# Designing a nanobody against a winged helix-turn-helix regulator

The target is a winged helix-turn-helix transcriptional regulator from an Actinomycetes bacterium, possibly a single domain of it.

Target sequence: MGDPSRLRILELLRGEGELAVGDLVARLGLAQPKVSNHLACLRWCGFVASRREQRAVYYRIPDKRVVDMLGLAHALLEDNEEHVAACCRIEER

Starting nanobody sequence: QVQLVESGGGLVQPGGSLRLSCVASGFTSDSYVDNWFRQAPGKEREFVAGVSSHYGNTYYADSVKGRFTVSRDDAKNTVYLQMNSLKPEDTGVYYCKRFDHDSGEPLWGQGTQVTVSS

Structure prediction before any mutation:
């Protein structure tokens, strides 16, 4: 889970529940092969599951522990937003 | 019986405000995300905003950021969409959707019409 793009995929799925590959490509601004590679890796590791509906493949987070972990992390970052931003600026030097 | 019922739509002038409500009933899961979508005539449904059941994380489409606010009242099992600074391009049928992370199944409401006309 160290790749920023994979984390962004999980956050999008958490926010909408499920998304088709085309929606993820549009939201991420990445080439479709890159998005598909990320999804394959996430699926292999068990962080996403897919289902087929006619012309589209939809992805979701199948494990609610992953959903809860992401939600908790997001809430902590929001609560400490000012301190986190200051830390990031120091590290960027 | 599980259901989502939207209300609060109507006709409003550009620059005006509306508040939509979505009442959820019959649900037993505590792990879900509630979304608002909209659909203009002849177009596909598009994501507008969302709020998660845990920690209250909120999500917005770029086209509505700063103008719309999504919230939830857990005691009333109701999701709200406060729409400010409305534009004609916000016109459409607004749908409430709940995605249950446990079952992996979405449920849609029947929609409420919002019309923004000059």
């Amino acid at each position: 889970m160290g790749d920023p793009s994979r984390l962004r995929i999980l956050e999008l799925l958490r926010g909408e529940g499920e998304l088709a590959v085309g929606d993820l490509v549009a939201r991420l601004g990445l080439a479709q092969p890159k998005v598909s590679n990320h999804l394959a890796c996430l699926r292999w590791c068990g962080f996403v599951a897919s289902r087929r509906e006619q012309r589209a493949v939809y992805y979701r987070i199948p494990d609610k522990r992953v959903v809860d972990m992401l939600g908790l992390a997001h809430a902590l970052l929001e609560d400490n937003e000012e301190h986190v931003a200051a830390c990031c600026r120091i590290e960027e030097r | 019986q599980v259901q989502l019922v939207e209300s609060g739509g109507g006709l409003v002038q550009p620059g005006g405000s509306l508040r939509l409500s979505c009442v959820a009933s019959g649900f037993t899961s505590d792990s879900y995300v509630d979304n608002w979508f909209r659909q203009a005539p002849g177009k596909e449904r598009e994501f507008v905003a969302g709020v998660s059941s845990h920690y209250g994380n909120t999500y917005y489409a770029d086209s509505v950021k700063g103008r719309f606010t999504v919230s939830r009242d857990d005691a009333k099992n109701t999701v709200y969409l406060q729409m400010n600074s409305l534009k004609p391009e916000d016109t459409g049928v607004y749908y409430c959707k709940r995605f249950d992370h446990d079952s992996g199944e979405p449920l849609w409401g029947q929609g409420t019409q919002v019309t923004v006309s000059s």

The target's site includes a helix carrying Arg14, Gly15 and Glu16, the loop after it, Arg60 on a strand, and a helical stretch from Lys64 to Glu78. The nanobody meets it mainly through its three binding loops, CDR1 to CDR3. Numbering runs sequentially along each chain rather than following an antibody scheme.

All structures and mutation effects here are inferred from a structure prediction model, with nothing measured. Each design mutates the baseline, the best nanobody so far, and is compared with it.

## The binding loops across the site

Design 1. Suppose you might order S31Q/N57L/F99N. Does it bind better or worse than the baseline?

Prediction: Worse; binding drops. In the baseline, Asn57 hydrogen-bonds to target Arg14 and His74, Phe99 rests on target Gly17, Glu18 and Arg60, and Ser31 grazes target Lys64. The variant has no reliable pose, but leucine cannot make those hydrogen bonds and asparagine offers less packing surface than a ring.

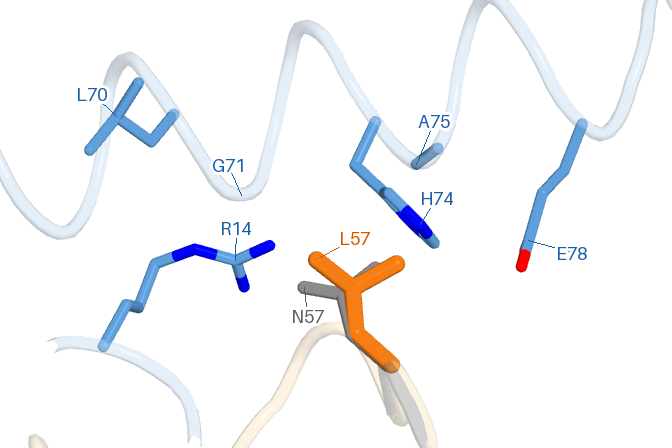
N57L laid onto the earlier pose near target Arg14 and His74, with the old side chain gray, the new one orange and target residues blue. Only one of the repeated predictions is pictured each time, with dashes for its possible hydrogen bonds; the discussion ignores those that don't recur across predictions.

Design 2. Does H54Y/N57G/F99Y leave binding unchanged?

Prediction: No, binding goes down. His54 normally hydrogen-bonds to target Asp68, and glycine at 57 leaves no side chain to reach target Arg14 or His74. The model cannot place this variant confidently, so the effect of Tyr99's added hydroxyl is unknown.

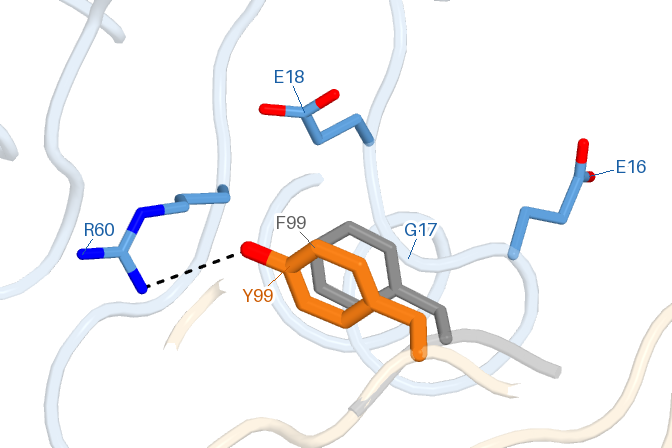
F99Y beside target Gly17, Glu18 and Arg60.

Design 3. Is Y55N/F99Y/D102Q an upgrade or a downgrade for binding?

Prediction: A downgrade, with an uncertain pose. Asparagine removes the ring that Tyr55 lays across target Asp68, Gly71, Leu72 and Ala75. Glutamine removes the charge behind Asp102's salt bridge to target Lys64. Either loss could matter.

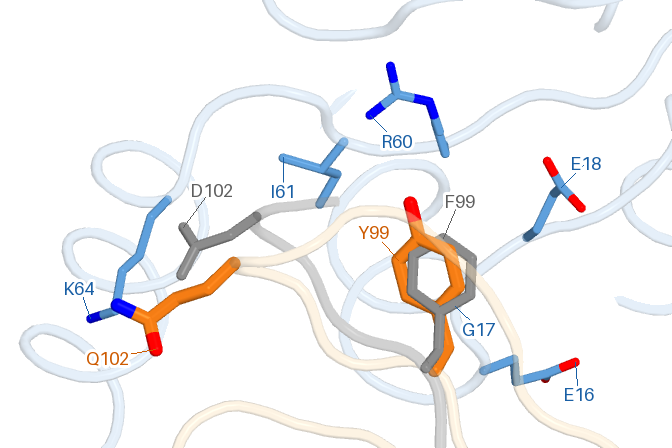
F99Y/D102Q with target Glu18, Arg60 and Lys64.

Design 4. Would H54Y/H101Y bind better or worse than the baseline?

Prediction: Worse. Larger rings replace His54, the partner of target Asp68, and His101, which sits against target Val67. Tyrosine may suit one or both places poorly, but no trustworthy pose shows which.

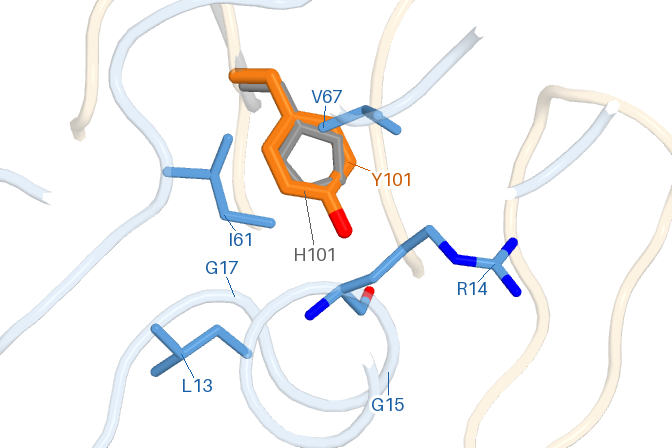
H101Y near target Arg14, Gly17 and Val67.

Design 5. Does binding stay the same with S52G/G104N?

Prediction: No, it weakens, and the docking becomes unclear. Ser52 only brushes target Arg14, as Gly104 does target Arg60, so these contacts explain little. Adding or removing glycine may alter loop shape.

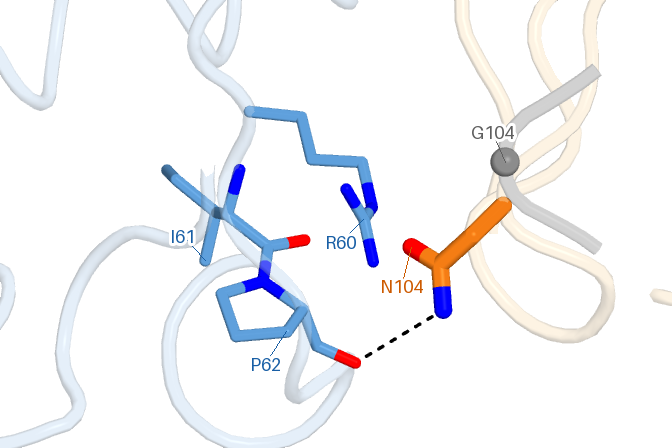
G104N beside target Arg60, Ile61 and Pro62.

Design 6. For binding, is V33N/H54K a step up or down?

Prediction: A step down, with no dependable binding geometry. Val33 covers target Gly15, a close fit that polar asparagine may disturb. Lysine at 54 could in principle pair with target Asp68, and its own effect cannot be separated here.

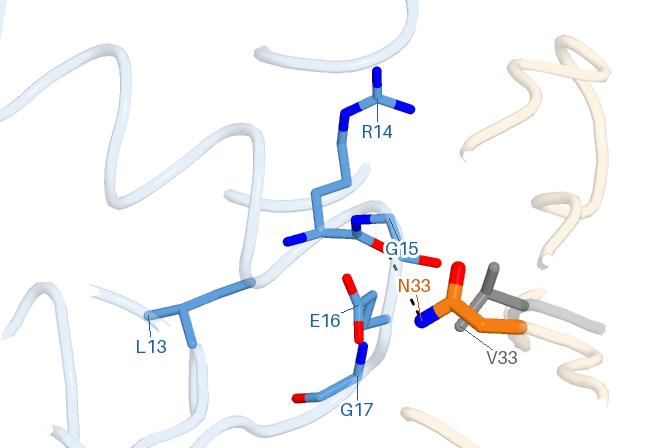
V33N next to target Arg14, Gly15 and Glu16.

## The surface around target Arg14, Arg60 and Val67

Design 7. You are weighing an order for S31T/Y59F/H101F. Is it a better or worse binder?

Prediction: Better; binding improves. Phe101 keeps histidine's contact with target Val67 and also reaches Arg14 and Gly17. Thr31 lies against target Lys64 and Val67, where serine hardly reached Lys64, and binder Asp30 gains a salt bridge to that lysine. Phe59 gives up a hydrogen bond to target Arg14 but still covers it and Gly15. Added nonpolar packing plausibly drives the gain, and all three mutations enter the baseline.

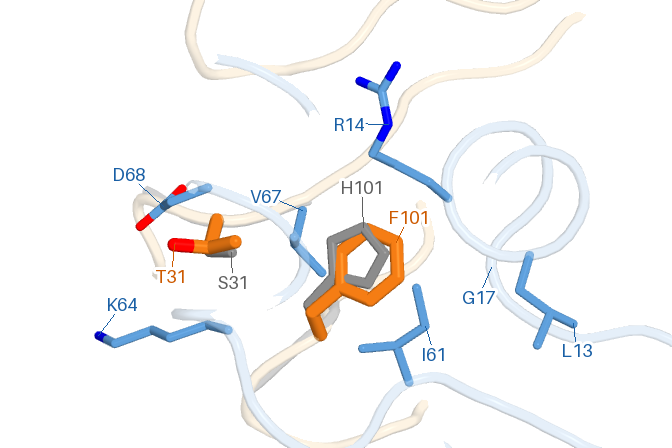
H101F/S31T with target Arg14, Gly17, Lys64 and Val67.

Design 8. Does Y55F/K97R/F99W leave binding where it was?

Prediction: No, binding goes up. Phe55 loses tyrosine's contact with target Asp68 but stays on Gly71, Leu72 and Ala75, a patch suited to a nonpolar ring. Arg97 preserves lysine's hydrogen bond to the target Glu16 backbone. Trp99 meets the same target residues as phenylalanine, perhaps covering them more fully. The contacts single out no cause, and all three mutations are carried forward.

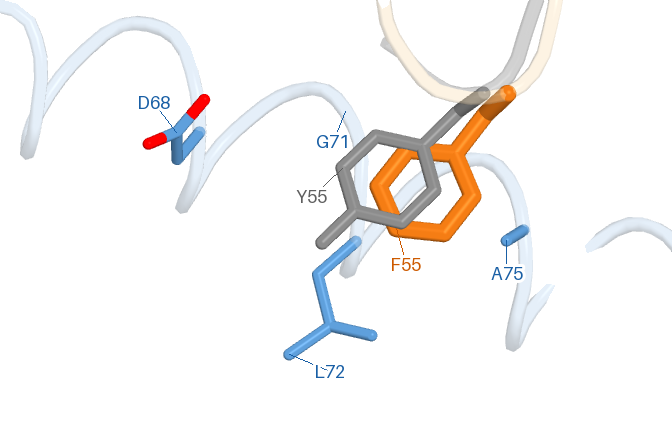
Y55F against target Asp68, Gly71, Leu72 and Ala75.

Design 9. Is D102W/G104A an upgrade or a downgrade?

Prediction: A large downgrade. Asp102 both touches target Lys64 and forms a salt bridge with it, whereas tryptophan is bulky and uncharged. Alanine adds a methyl group near target Arg60. Lost charge pairing and crowding are both possible, since the model settles on no clear complex.

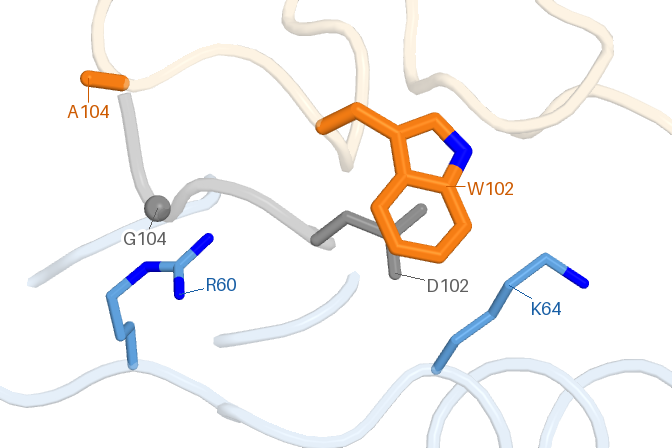
D102W/G104A near target Arg60 and Lys64.

Design 10. If you order F59S/G104A, should you expect better or worse binding?

Prediction: Worse. Ala104 now presses on target Arg60, which glycine only skimmed. However, Ser59 scarcely reaches target Gly15, where phenylalanine covered both Arg14 and Gly15. Losing the ring is the likelier cost.

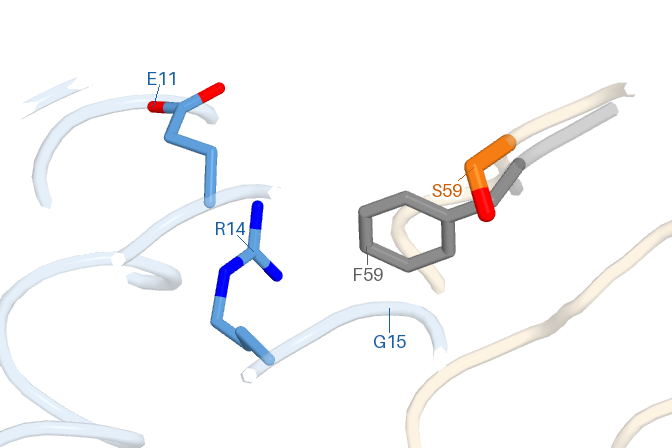
F59S beside target Glu11, Arg14 and Gly15.

Design 11. Is binding unaffected by F101Y/D102Y?

Prediction: No, it falls. Tyr101 hydrogen-bonds to the target Arg14 backbone, and its own backbone bonds to target Arg60, but phenylalanine's contact with target Gly17 disappears. Tyr102 abandons target Lys64 and just grazes Arg60 and Pro62. Binder Val33 also leaves target Gly15. The new hydrogen bonds apparently do not repay these losses.

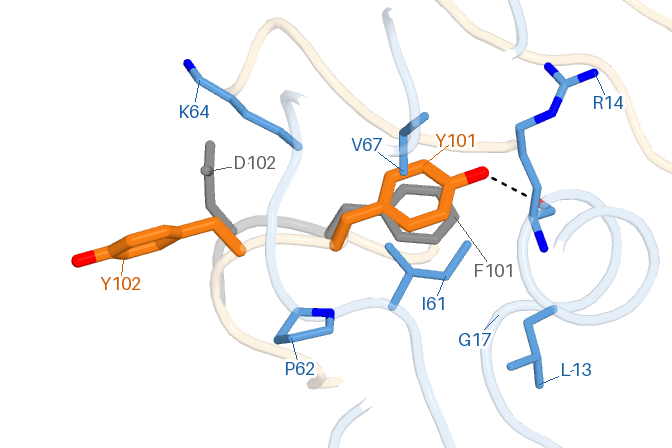
F101Y/D102Y among target Arg14, Pro62, Lys64 and Val67.

## CDR2 and the helix carrying target Asp68

Design 12. Does H54K/N57D upgrade or downgrade binding?

Prediction: An upgrade. Lys54 replaces histidine's hydrogen bond to target Asp68 with packing and a salt bridge. Asp57 likewise turns asparagine's hydrogen bond to target Arg14 into a salt bridge, although it sits near the like charge of target Glu78. Matching charges probably helps, and both mutations join the baseline. H54K also appears in design 6, so its partner mutation or the background evidently matters.

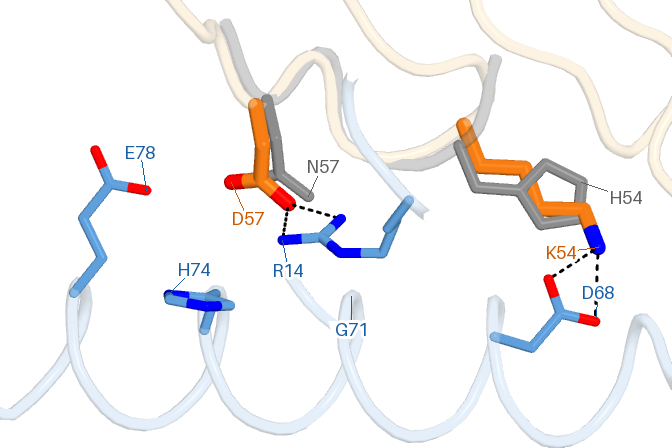
N57D/H54K with target Arg14, Asp68 and Glu78.

Design 13. Consider ordering K54D/W99T/D102I. Does it bind better or worse?

Prediction: Far worse, without a credible pose. Aspartate at 54 would face the negative target Asp68, replacing attraction with repulsion. Threonine removes the broad ring over target Gly17, Glu18 and Arg60. Isoleucine replaces Asp102, which in this baseline touches target Lys64 without a salt bridge.

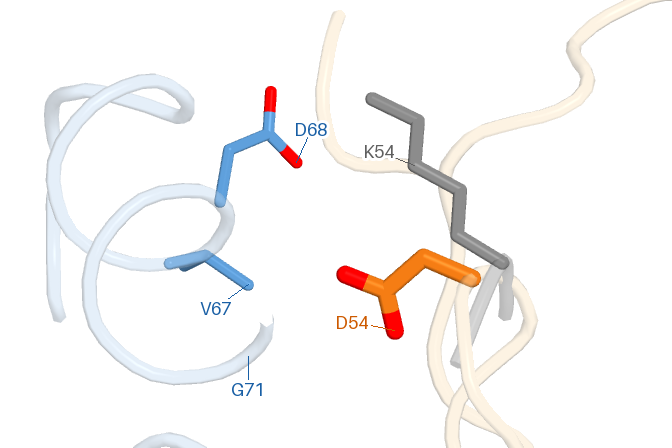
K54D laid onto the earlier pose near target Val67, Asp68 and Gly71.

Design 14. Does K54Y/F55Y leave binding unchanged?

Prediction: No, binding declines. Tyr54 still leans on target Asp68 but cannot form lysine's salt bridge. Tyr55 keeps phenylalanine's contacts with target Gly71, Leu72 and Ala75, making the lost charge the more visible explanation.

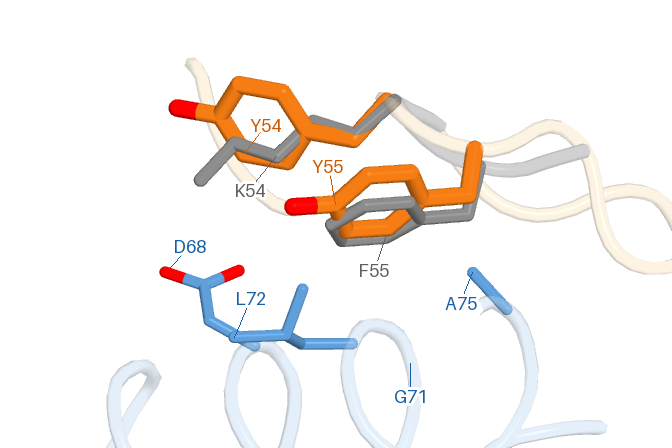
F55Y/K54Y along target Asp68, Gly71, Leu72 and Ala75.

Design 15. Is F59L/D102E a gain or a loss for binding?

Prediction: A loss. The longer Glu102 restores a salt bridge to target Lys64. Yet Leu59 leaves target Arg14 and lies against Leu12, Gly15 and Glu16, while binder Phe55 loses target Ala75. This suggests that position 59 needs a flat ring over the arginine, beyond simple hydrophobicity.

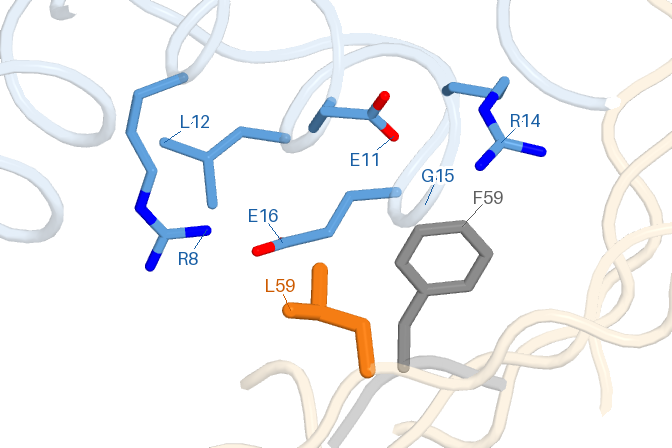
F59L near target Leu12, Arg14, Gly15 and Glu16.

## The region around target Gly15

Design 16. Would an order of D30M/G50R/S52T give you a better or worse binder?

Prediction: Much worse. Methionine cannot keep Asp30's salt bridge to target Lys64. Gly50 and Ser52 lie at the edge of contact with target Gly15 and Arg14, respectively. Larger side chains may crowd this spot, and arginine would bring like charge toward target Arg14, though the pose is too uncertain to confirm either idea.

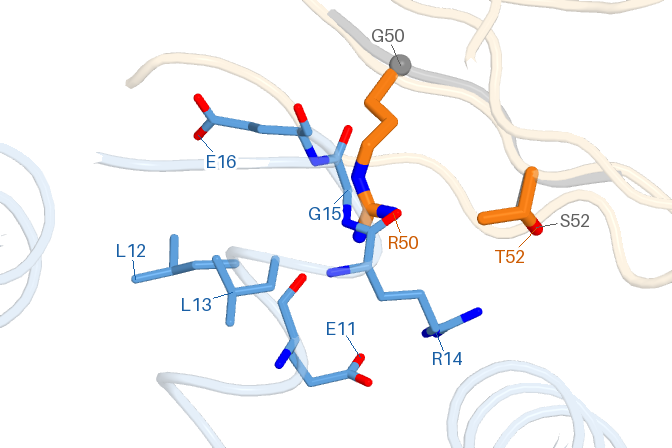
G50R/S52T laid onto the earlier pose beside target Arg14, Gly15 and Glu16.

Design 17. Does binding hold steady with T31S/F55Y/F59Y?

Prediction: No, it goes down. These reversions leave Ser31 on target Lys64 but off Val67, and Tyr55 trades target Ala75 for Asp68. Tyr59 hydrogen-bonds to target Glu11 and Arg14 but stops packing against the arginine. Binder Asp57 gains contact with target His74, while Lys54 loses its packing on target Asp68. Again, extra hydrogen bonds seem not to offset lost packing.

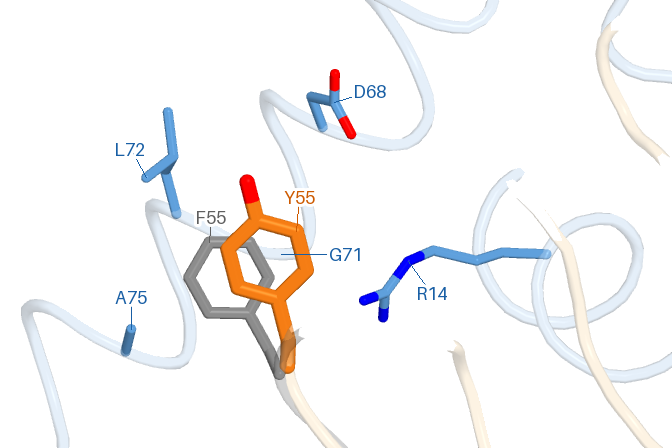
F55Y with target Asp68, Gly71, Leu72 and Ala75.

Design 18. Is V33M/N35H/R97K an upgrade or a downgrade?

Prediction: A steep downgrade, and the nanobody's placement is unresolved. Val33 sits on target Gly15 and Asn35 hydrogen-bonds to its backbone, so larger replacements may not fit. Lysine at 97 makes the same bond as arginine to the target Glu16 backbone in earlier designs, which makes it a less obvious cause.

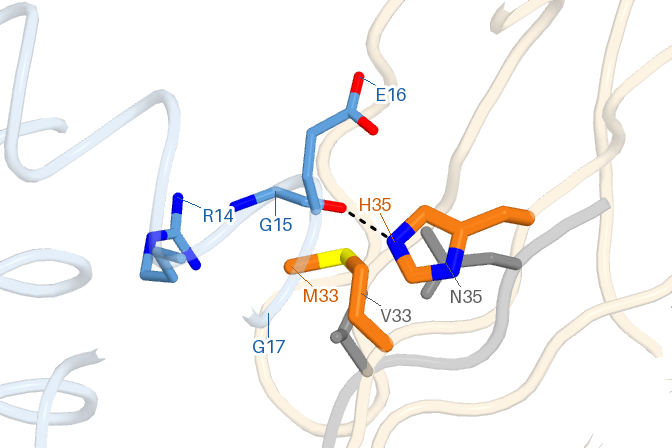
N35H/V33M next to target Arg14, Gly15 and Glu16.

## The whole interface

The best nanobody is design 12, carrying S31T/H54K/Y55F/N57D/Y59F/K97R/F99W/H101F. It is predicted to bind far better than the start, with moderate confidence in the modelled interface.

Final sequence: QVQLVESGGGLVQPGGSLRLSCVASGFTSDTYVDNWFRQAPGKEREFVAGVSSKFGDTFYADSVKGRFTVSRDDAKNTVYLQMNSLKPEDTGVYYCRRWDFDSGEPLWGQGTQVTVSS

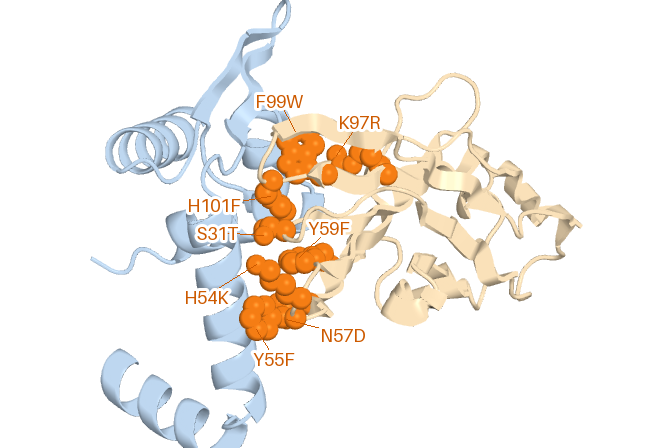
The final complex, with the target pale blue, the binder pale orange and side chains that differ from the start as orange spheres.

## What this target wants

Every design changes several residues, so preferences at individual positions are inferences.

The predictions favor aromatic rings without hydroxyls at four binder positions. Phe55 covers target Gly71, Leu72 and Ala75, and Phe59 covers Arg14 and Gly15. Trp99 lies on target Gly17, Glu18 and Arg60, and Phe101 on Arg14, Gly17, Ile61 and Val67. Binder Thr31 adds packing on target Lys64 and Val67.

They also favor complementary charges: binder Lys54 opposite target Asp68, binder Asp57 opposite target Arg14, and binder Asp30 and Asp102 near target Lys64. Around target Gly15 and Glu16, they favor keeping the binder's compact Val33, framework Phe47, and the backbone hydrogen bonds made by Asn35 and Arg97.

The predictions argue against shrinking the rings, putting an acid opposite target Asp68, removing the acids near target Lys64, or enlarging binder positions 33, 35, 50, 52 and 104. They also warn against accepting a new hydrogen bond or salt bridge at the expense of packing elsewhere.